A largely helical surface poses an awkward chemical problem for a binder. Most of its backbone hydrogen-bonding groups are already paired, and its side chains mix greasy groups that favor burial with polar ones that need a partner once water leaves. The site here, helices and a short loop on a Type VI secretion protein from Neisseria, is such a surface, and the binder is a nanobody. Every structure and every verdict on binding below comes from computation, not experiment.

Target sequence: MEINRLKNKFYLSVFIILLSNSISSYAKSNEIIKNRQLLKNYGIAHCIAKFGEGEWLKKDLGNAKSLYFQAGSYHGDALKHIDRYFGKEMANSKEADSENNPLIFHKCLTIYNSPKYQKFINGLVK

Starting nanobody: QVQLVESGGGSVQAGGSLRLSCAASGVTDEESTLGWFRQAPGKQREFVAAIRGVPNVEYYADSVKGRFTITRDNAKNTMYLQMDSLKPEDTAVYYCNAFDGASPLYLALYWGQGTQVTVSS

Structure prediction before any mutation:
């Protein structure tokens, strides 16, 4: 009788398919995490370069932005979204010290560490 | 092995144009990113432009935006940098590079030997 052998082959086939899907999903998830981190880091480098001062620092941050762009696999429109996001967040930031210094690095870092920014990044890299 | 060979450098008067080429061998992934950096004597090497082949996305340093145009011919595995409205501060050795995604981030970049660009006043 072949019913038990067919049932066992069916279960083995389903198990292999499920295992294969899990391995493929794990590899894709790791790539997404990597690309999210690269785009996220592009964002803070961009924020400091755009709103900060200093020729040497702007060149170094430009090199860092290039590295994150070159290493990643995210859509090019993502960079325009990053620029727009930090433009809005920095315009809304009211932090300054008691002598009205703008604290650009602190503001950029605060945005970088925010859950809102992480959610925004996750929406750009799926 | 990845190999990158720059060409097209030379001397030109300010306001002139040059076109650099980078022939890339060993780079078969059309999604790979190619780029240009430059370095003047005694100066920090700086990013100029980068391009991804598919989709074709371009990224420029602010100092060259609007004057330089990067393009890529995937069929020839060749990247080009059209440099217009050249200024004396553009004088540098220009290096092309390619990113190898299998390597650690800072070791993933392959570099050419460079080509000299000189812009006279």

Numbering runs sequentially along each chain, not by an antibody scheme. Mutations are always in the nanobody, and each variant is built on and compared with the best design so far, called the reference.

The first variant changes T to S at position 33 in CDR1 and E to T at position 58 in CDR2. Neither old residue has assignable contacts, because the starting design cannot be placed reliably on the target. Predicted affinity increases, and this becomes the reference. S33 lies against the target's Q70 and hydrogen-bonds to its backbone, while T58 grazes F69. Dropping a methyl group may allow a closer approach, though removing the charge at 58 could also matter.

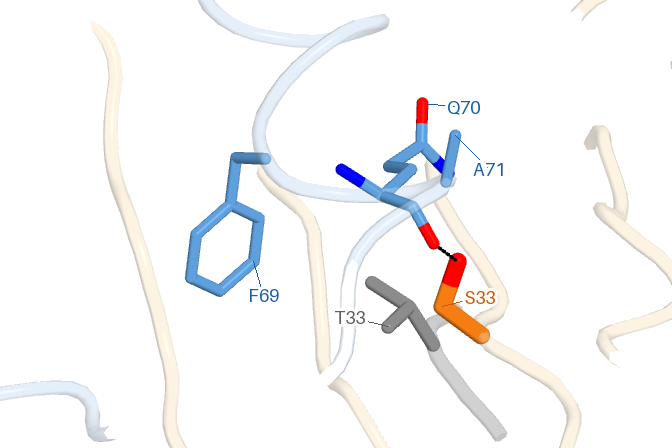
T to S at position 33 beside target F69, Q70 and A71, with the old side chain gray, the new one orange and target residues blue. The close-ups each come from a single predicted structure, whose polar contacts are dashed; the text follows the consensus of the predictions, so the two can differ.

Next come G to V at position 35, T to S at 58, Y to S at 59 and L to W at 105. Y59 rests against the target's Y42, S66, F69 and L79, while the other three only brush Q70, F69 and A71, respectively. The variant scores far below the reference, with no dependable placement. Serine cannot cover the mostly hydrophobic patch that tyrosine does, a plausible cause among the four changes.

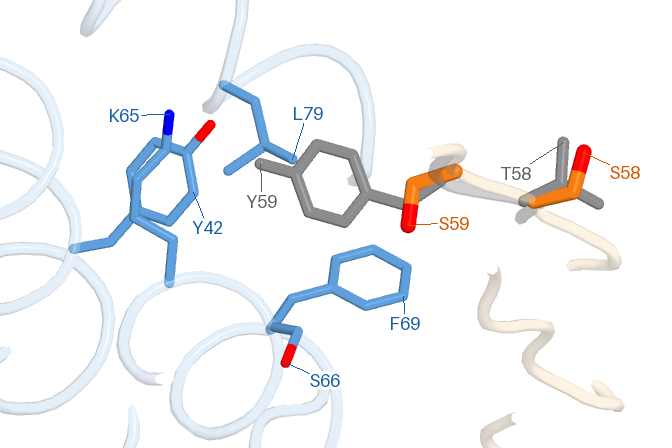
Y to S at position 59 and T to S at 58, overlaid on the reference pose near target Y42, S66, F69 and L79.

Another variant pairs L to E at position 34 with P to Y at 55. L34 skims the target's Q70, and P55 its loop at S73, Y74 and H75. Predicted affinity decreases sharply, and the complex becomes uncertain. Such light contacts explain little. Position 34 usually faces a nanobody's core, where a charge is costly, and proline may help shape CDR2.

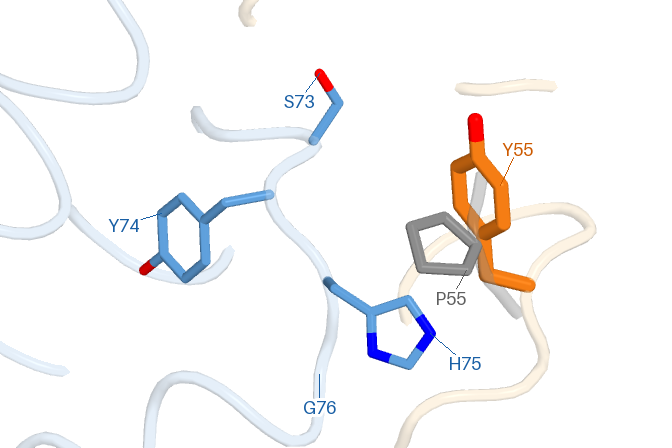
P to Y at position 55, overlaid on the reference pose beside target S73, Y74, H75 and G76.

S to R at position 33 accompanies R to T at 52. S33 bonds to the target's Q70 backbone, and R52 to the backbone of F69, G72 and Y74. Together they are predicted to weaken binding greatly, leaving no trustworthy arrangement. Arginine can donate several hydrogen bonds to carbonyls exposed where a helix ends. Threonine is probably too short to replace it, and an arginine at 33 may not fit.

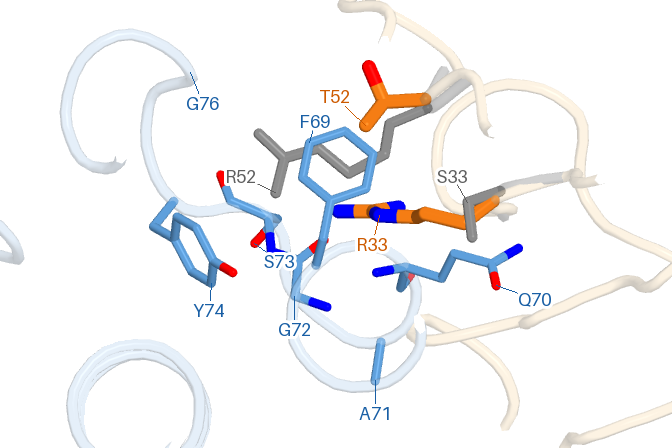
R to T at position 52 and S to R at 33, overlaid on the reference pose near target F69, Q70, G72 and Y74.

Now the mutations are V to Y at position 54, T to F at 58, N to G at 97 and F to W at 99. V54 and T58 lightly touch the target's S73 and F69, respectively. In CDR3, N97 hydrogen-bonds to Q70, and F99 leans on Q70 and A71. This combination scores well below the reference and cannot be docked with confidence. Removing a polar partner of Q70 while adding bulk beside it could be responsible.

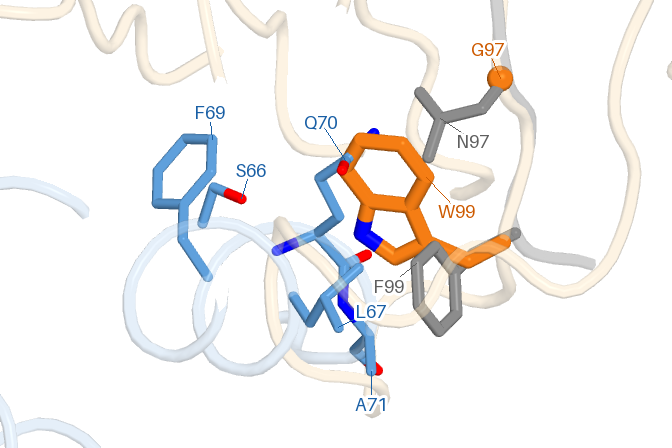
F to W at position 99 and N to G at 97, overlaid on the reference pose near target L67, Q70 and A71.

P to R at position 55 is combined with L to Y at 109. The proline grazes the target's loop, and the leucine meets its L67. A large decrease in predicted affinity follows, and the binder's position is unresolved. Arginine may loosen the CDR2 turn, or tyrosine may fit poorly against L67.

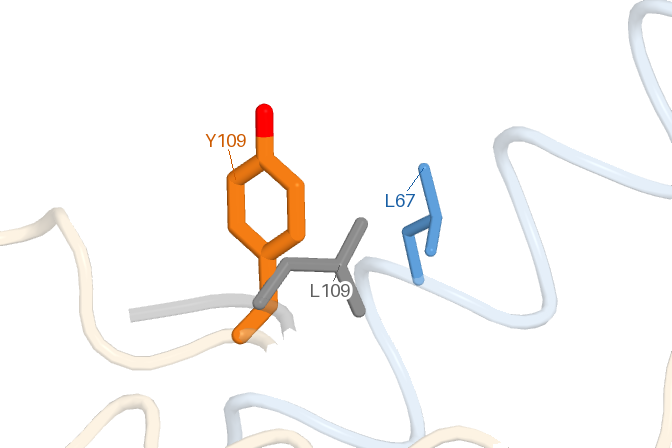
L to Y at position 109, overlaid on the reference pose beside target L67.

The following variant carries A to V at position 50, V to L at 57, Y to V at 59 and Y to R at 106. A50, V57 and Y59 all contact the target's F69, while Y106 has no lasting partner. It is predicted to weaken binding severely, and no clear complex emerges. Enlarging two side chains and shrinking a third probably spoils the fit around F69, even though all three new ones are hydrophobic.

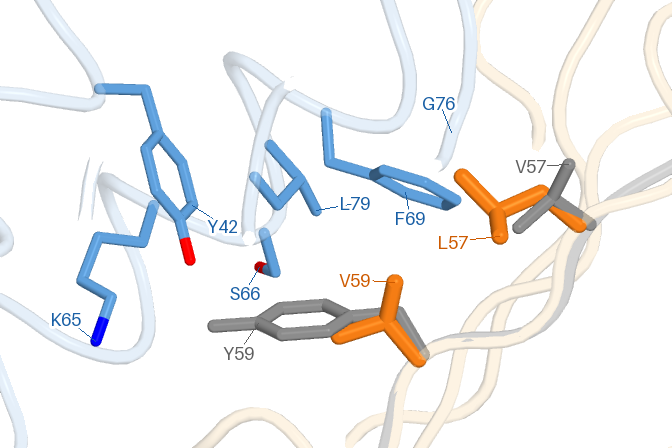
Y to V at position 59 and V to L at 57, overlaid on the reference pose near target Y42, F69, G76 and L79.

S to L at position 33 comes with V to G at 54. The serine bonds to the target's Q70, and the valine just reaches S73. The pair scores far below the reference, without a reliable binding mode. Crowding at 33 would account for both this result and the arginine one, though glycine may also make CDR2 floppier.

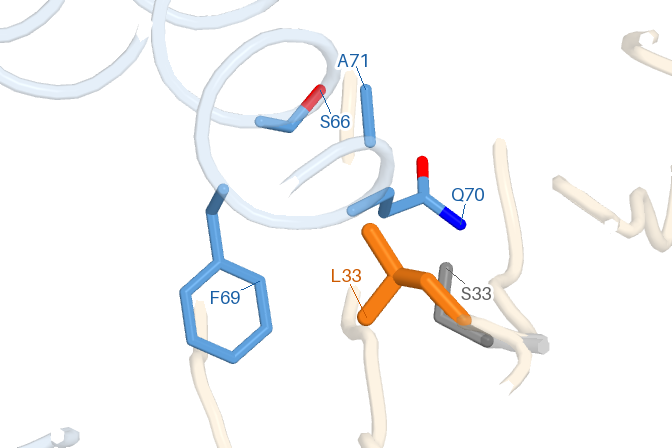
S to L at position 33, overlaid on the reference pose near target F69, Q70 and A71.

Two neighbors change together, V to I at position 54 and P to L at 55, both in glancing contact with the target's loop. Predicted affinity decreases steeply, and the placement is again doubtful. The contacts offer no clear reason. Three different replacements for P55 now share this outcome, suggesting that its backbone restraint matters, though none is tested alone.

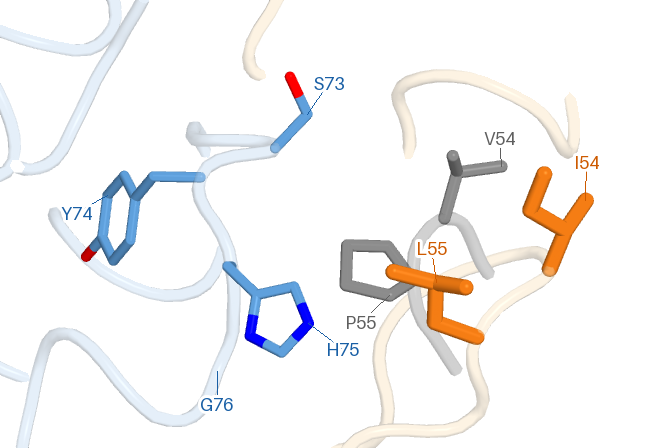
P to L at position 55 and V to I at 54, overlaid on the reference pose beside target S73, Y74 and H75.

In CDR3, a variant changes F to V at position 99, G to Q at 101 and L to F at 107. F99 contacts the target's Q70 and A71, G101 brushes K34, and L107 has no consistent contact. It scores above the reference and replaces it. V99 now meets L67 and Q70, Q101 lies along K34, and F107 covers L38, L67 and A71. Moving the aromatic ring from 99 to 107 plausibly buries this hydrophobic patch better, although Q101 may contribute.

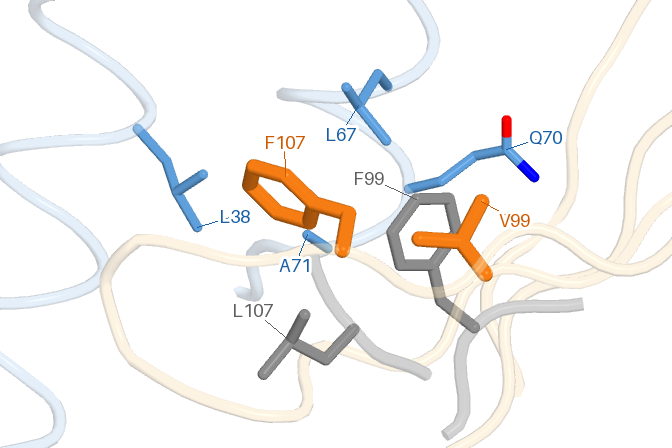
F to V at position 99 and L to F at 107, with target L38, L67, Q70 and A71.

In CDR2, G to I at position 53 joins V to S at 57. G53 makes no steady contact, and V57 sits against the target's F69. These mutations are predicted to strengthen binding, and both enter the reference. I53 still has no partner and S57 still meets F69, but the binder's P55 now settles against S73 and Y74. The benefit may be indirect, through a reshaped CDR2.

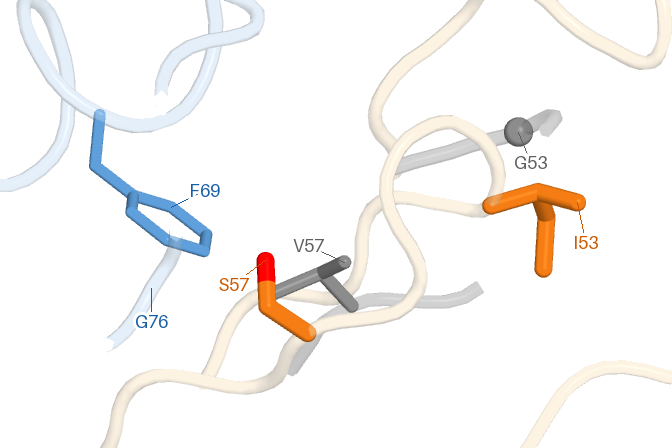
V to S at position 57 and G to I at 53, with target F69 and G76.

Also in CDR2 are R to F at position 52, S to Y at 57, T to I at 58 and Y to D at 59. All four old residues touch the target's F69, with R52 bonding to backbone and Y59 reaching Y42, K65, S66 and L79. Predicted affinity decreases greatly, and no credible complex remains. Phenylalanine cannot supply arginine's hydrogen bonds, and aspartate would bring charge to a greasy patch, so either could suffice.

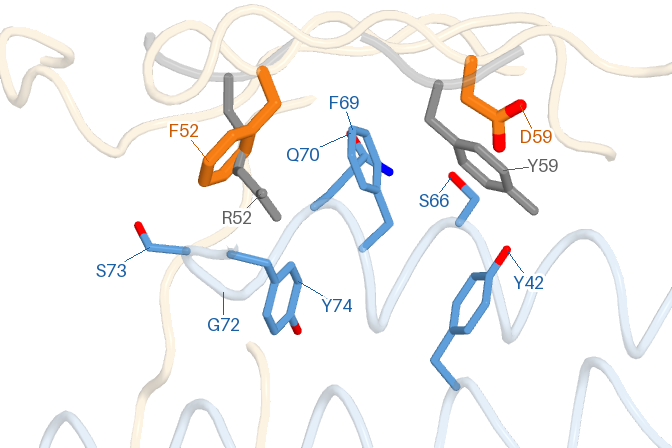
R to F at position 52 and Y to D at 59, with target residues including Y42, F69, G72 and Y74.

In CDR1, S to L at position 32 is paired with L to M at 34. S32 has no regular partner, and L34 skims the target's Q70. Predicted affinity is essentially unchanged, so the reference stands. L32 finds no partner either, and M34 keeps the same light touch, consistent with a conservative swap.

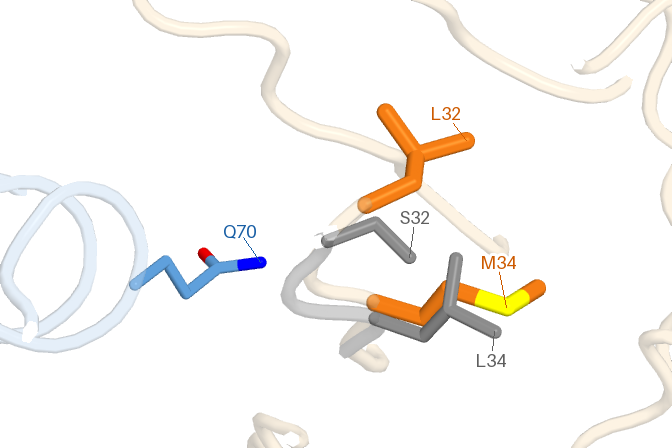
L to M at position 34 and S to L at 32, with target Q70.

Another pair is S to V at position 33 and S to A at 57, where the serines contact the target's Q70 and F69, respectively. The variant scores far below the reference and cannot be positioned reliably. Valine is branched like the original threonine, fitting the idea that space at 33 is tight, but the lost hydroxyl at 57 may count too.

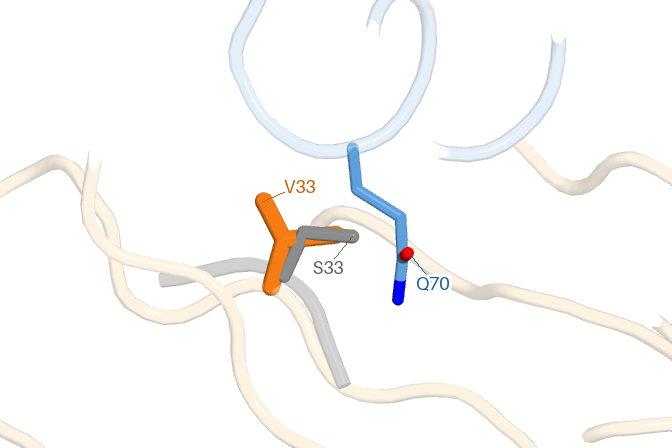
S to V at position 33, beside target Q70.

Then come D to S at position 29, S to G at 33, L to M at 34 and P to F at 104. S33 contacts the target's Q70 and L34 grazes it, while D29 and P104 have no steady partners. Predicted affinity increases, and all four pass into the reference. G33 hydrogen-bonds to Q70 through its own backbone, including a backbone-to-backbone bond, and F104 lies across I33, K34 and Q37 of the target. The binder's R52 gains contact with Q70 but leaves S73, and its F107 leaves Y68. S29 and M34 add no contacts, so the closer approach at 33 and the new ring are the likelier contributors.

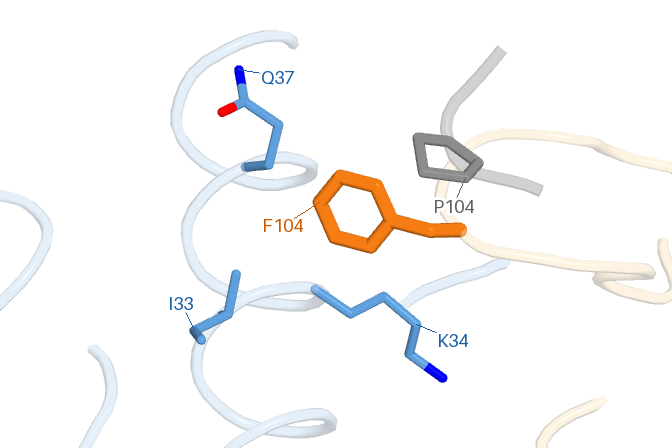
P to F at position 104, with target I33, K34 and Q37.

S to T at position 57 goes with Y to R at 59. Both old residues meet the target's F69, and Y59 also covers K65, S66 and L79. The pair is predicted to weaken binding substantially. The nanobody shifts, with R59 touching F69 and bonding to the backbone of F69 and G72, while T57 only brushes S73. Its framework residues F37 and F47 find new contacts, but F37 leaves the target's N63, and Q44 loses its hold on W56. The new hydrogen bonds apparently cannot repay the lost aromatic packing and displaced framework.

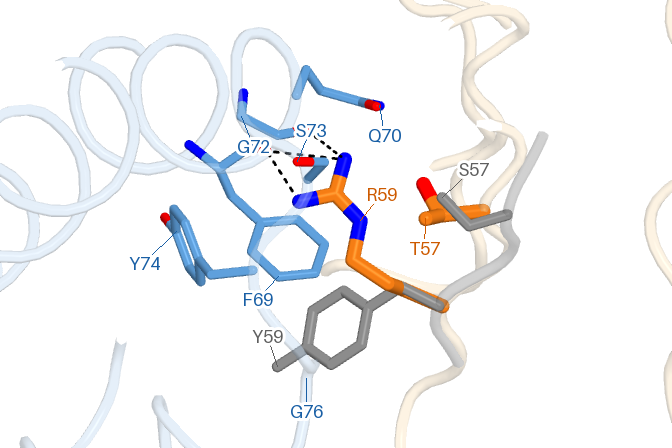
Y to R at position 59 and S to T at 57, with the old binder overlaid on the new pose near target F69, G72 and S73.

V to A at position 99 is tried with F to W at 107. V99 contacts the target's L67, Q70 and A71, and F107 its L38, L67 and A71. This variant scores far below the reference. W107 keeps the same partners, but A99 only grazes L67 and Q70, and the binder's F104 loses Q37. Alanine probably leaves a gap, and the larger ring may nudge CDR3 aside.

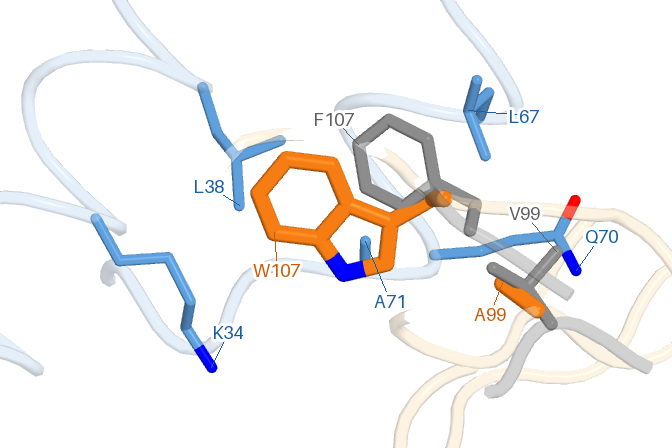
F to W at position 107 and V to A at 99, with target K34, L38, L67, Q70 and A71.

The best design overall is therefore the reference that introduced G33 and F104. It scores far above the start, and its predicted interface is confident.

Final nanobody: QVQLVESGGGSVQAGGSLRLSCAASGVTSEESGMGWFRQAPGKQREFVAAIRIVPNSTYYADSVKGRFTITRDNAKNTMYLQMDSLKPEDTAVYYCNAVDQASFLYFALYWGQGTQVTVSS

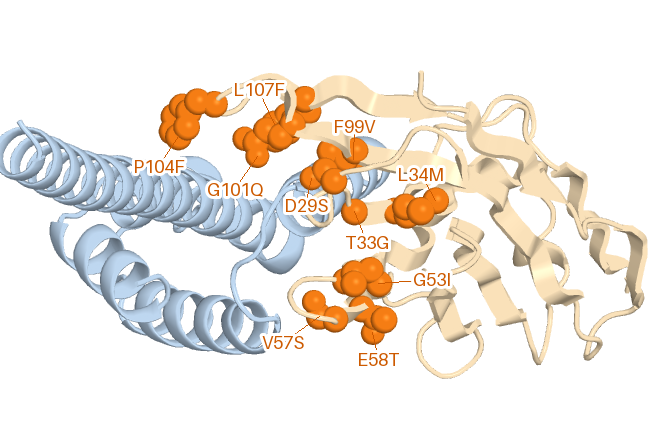
The final complex, with the target pale blue, the binder pale orange and side chains that differ from the start as orange spheres.

For this target, the predictions favor a close fit around its F69 and Q70. That means glycine or serine at binder position 33, N97 to hydrogen-bond with Q70, and compact A50 and S57 beside F69. R52 supplies hydrogen bonds to the backbone where the helix ends, P55 meets the adjoining loop, and the aromatic Y59 covers F69 and L79.

In CDR3, they favor a medium hydrophobic residue, V99, and a phenylalanine, F107, over the patch formed by the target's L38, L67 and A71. Q101, F104 and L105 extend the interface along the helix bearing K34 and Q37. The binder's framework also takes part, with F37 and Q44 through F47 meeting the target's W56, K59, N63 and S66.

The changes to avoid are larger or branched side chains at 33, replacement of R52, P55 or Y59, and shrinking 99 to alanine while enlarging 107. Because every variant carries several mutations, these preferences are inferences from combinations, and none is established for a single position alone.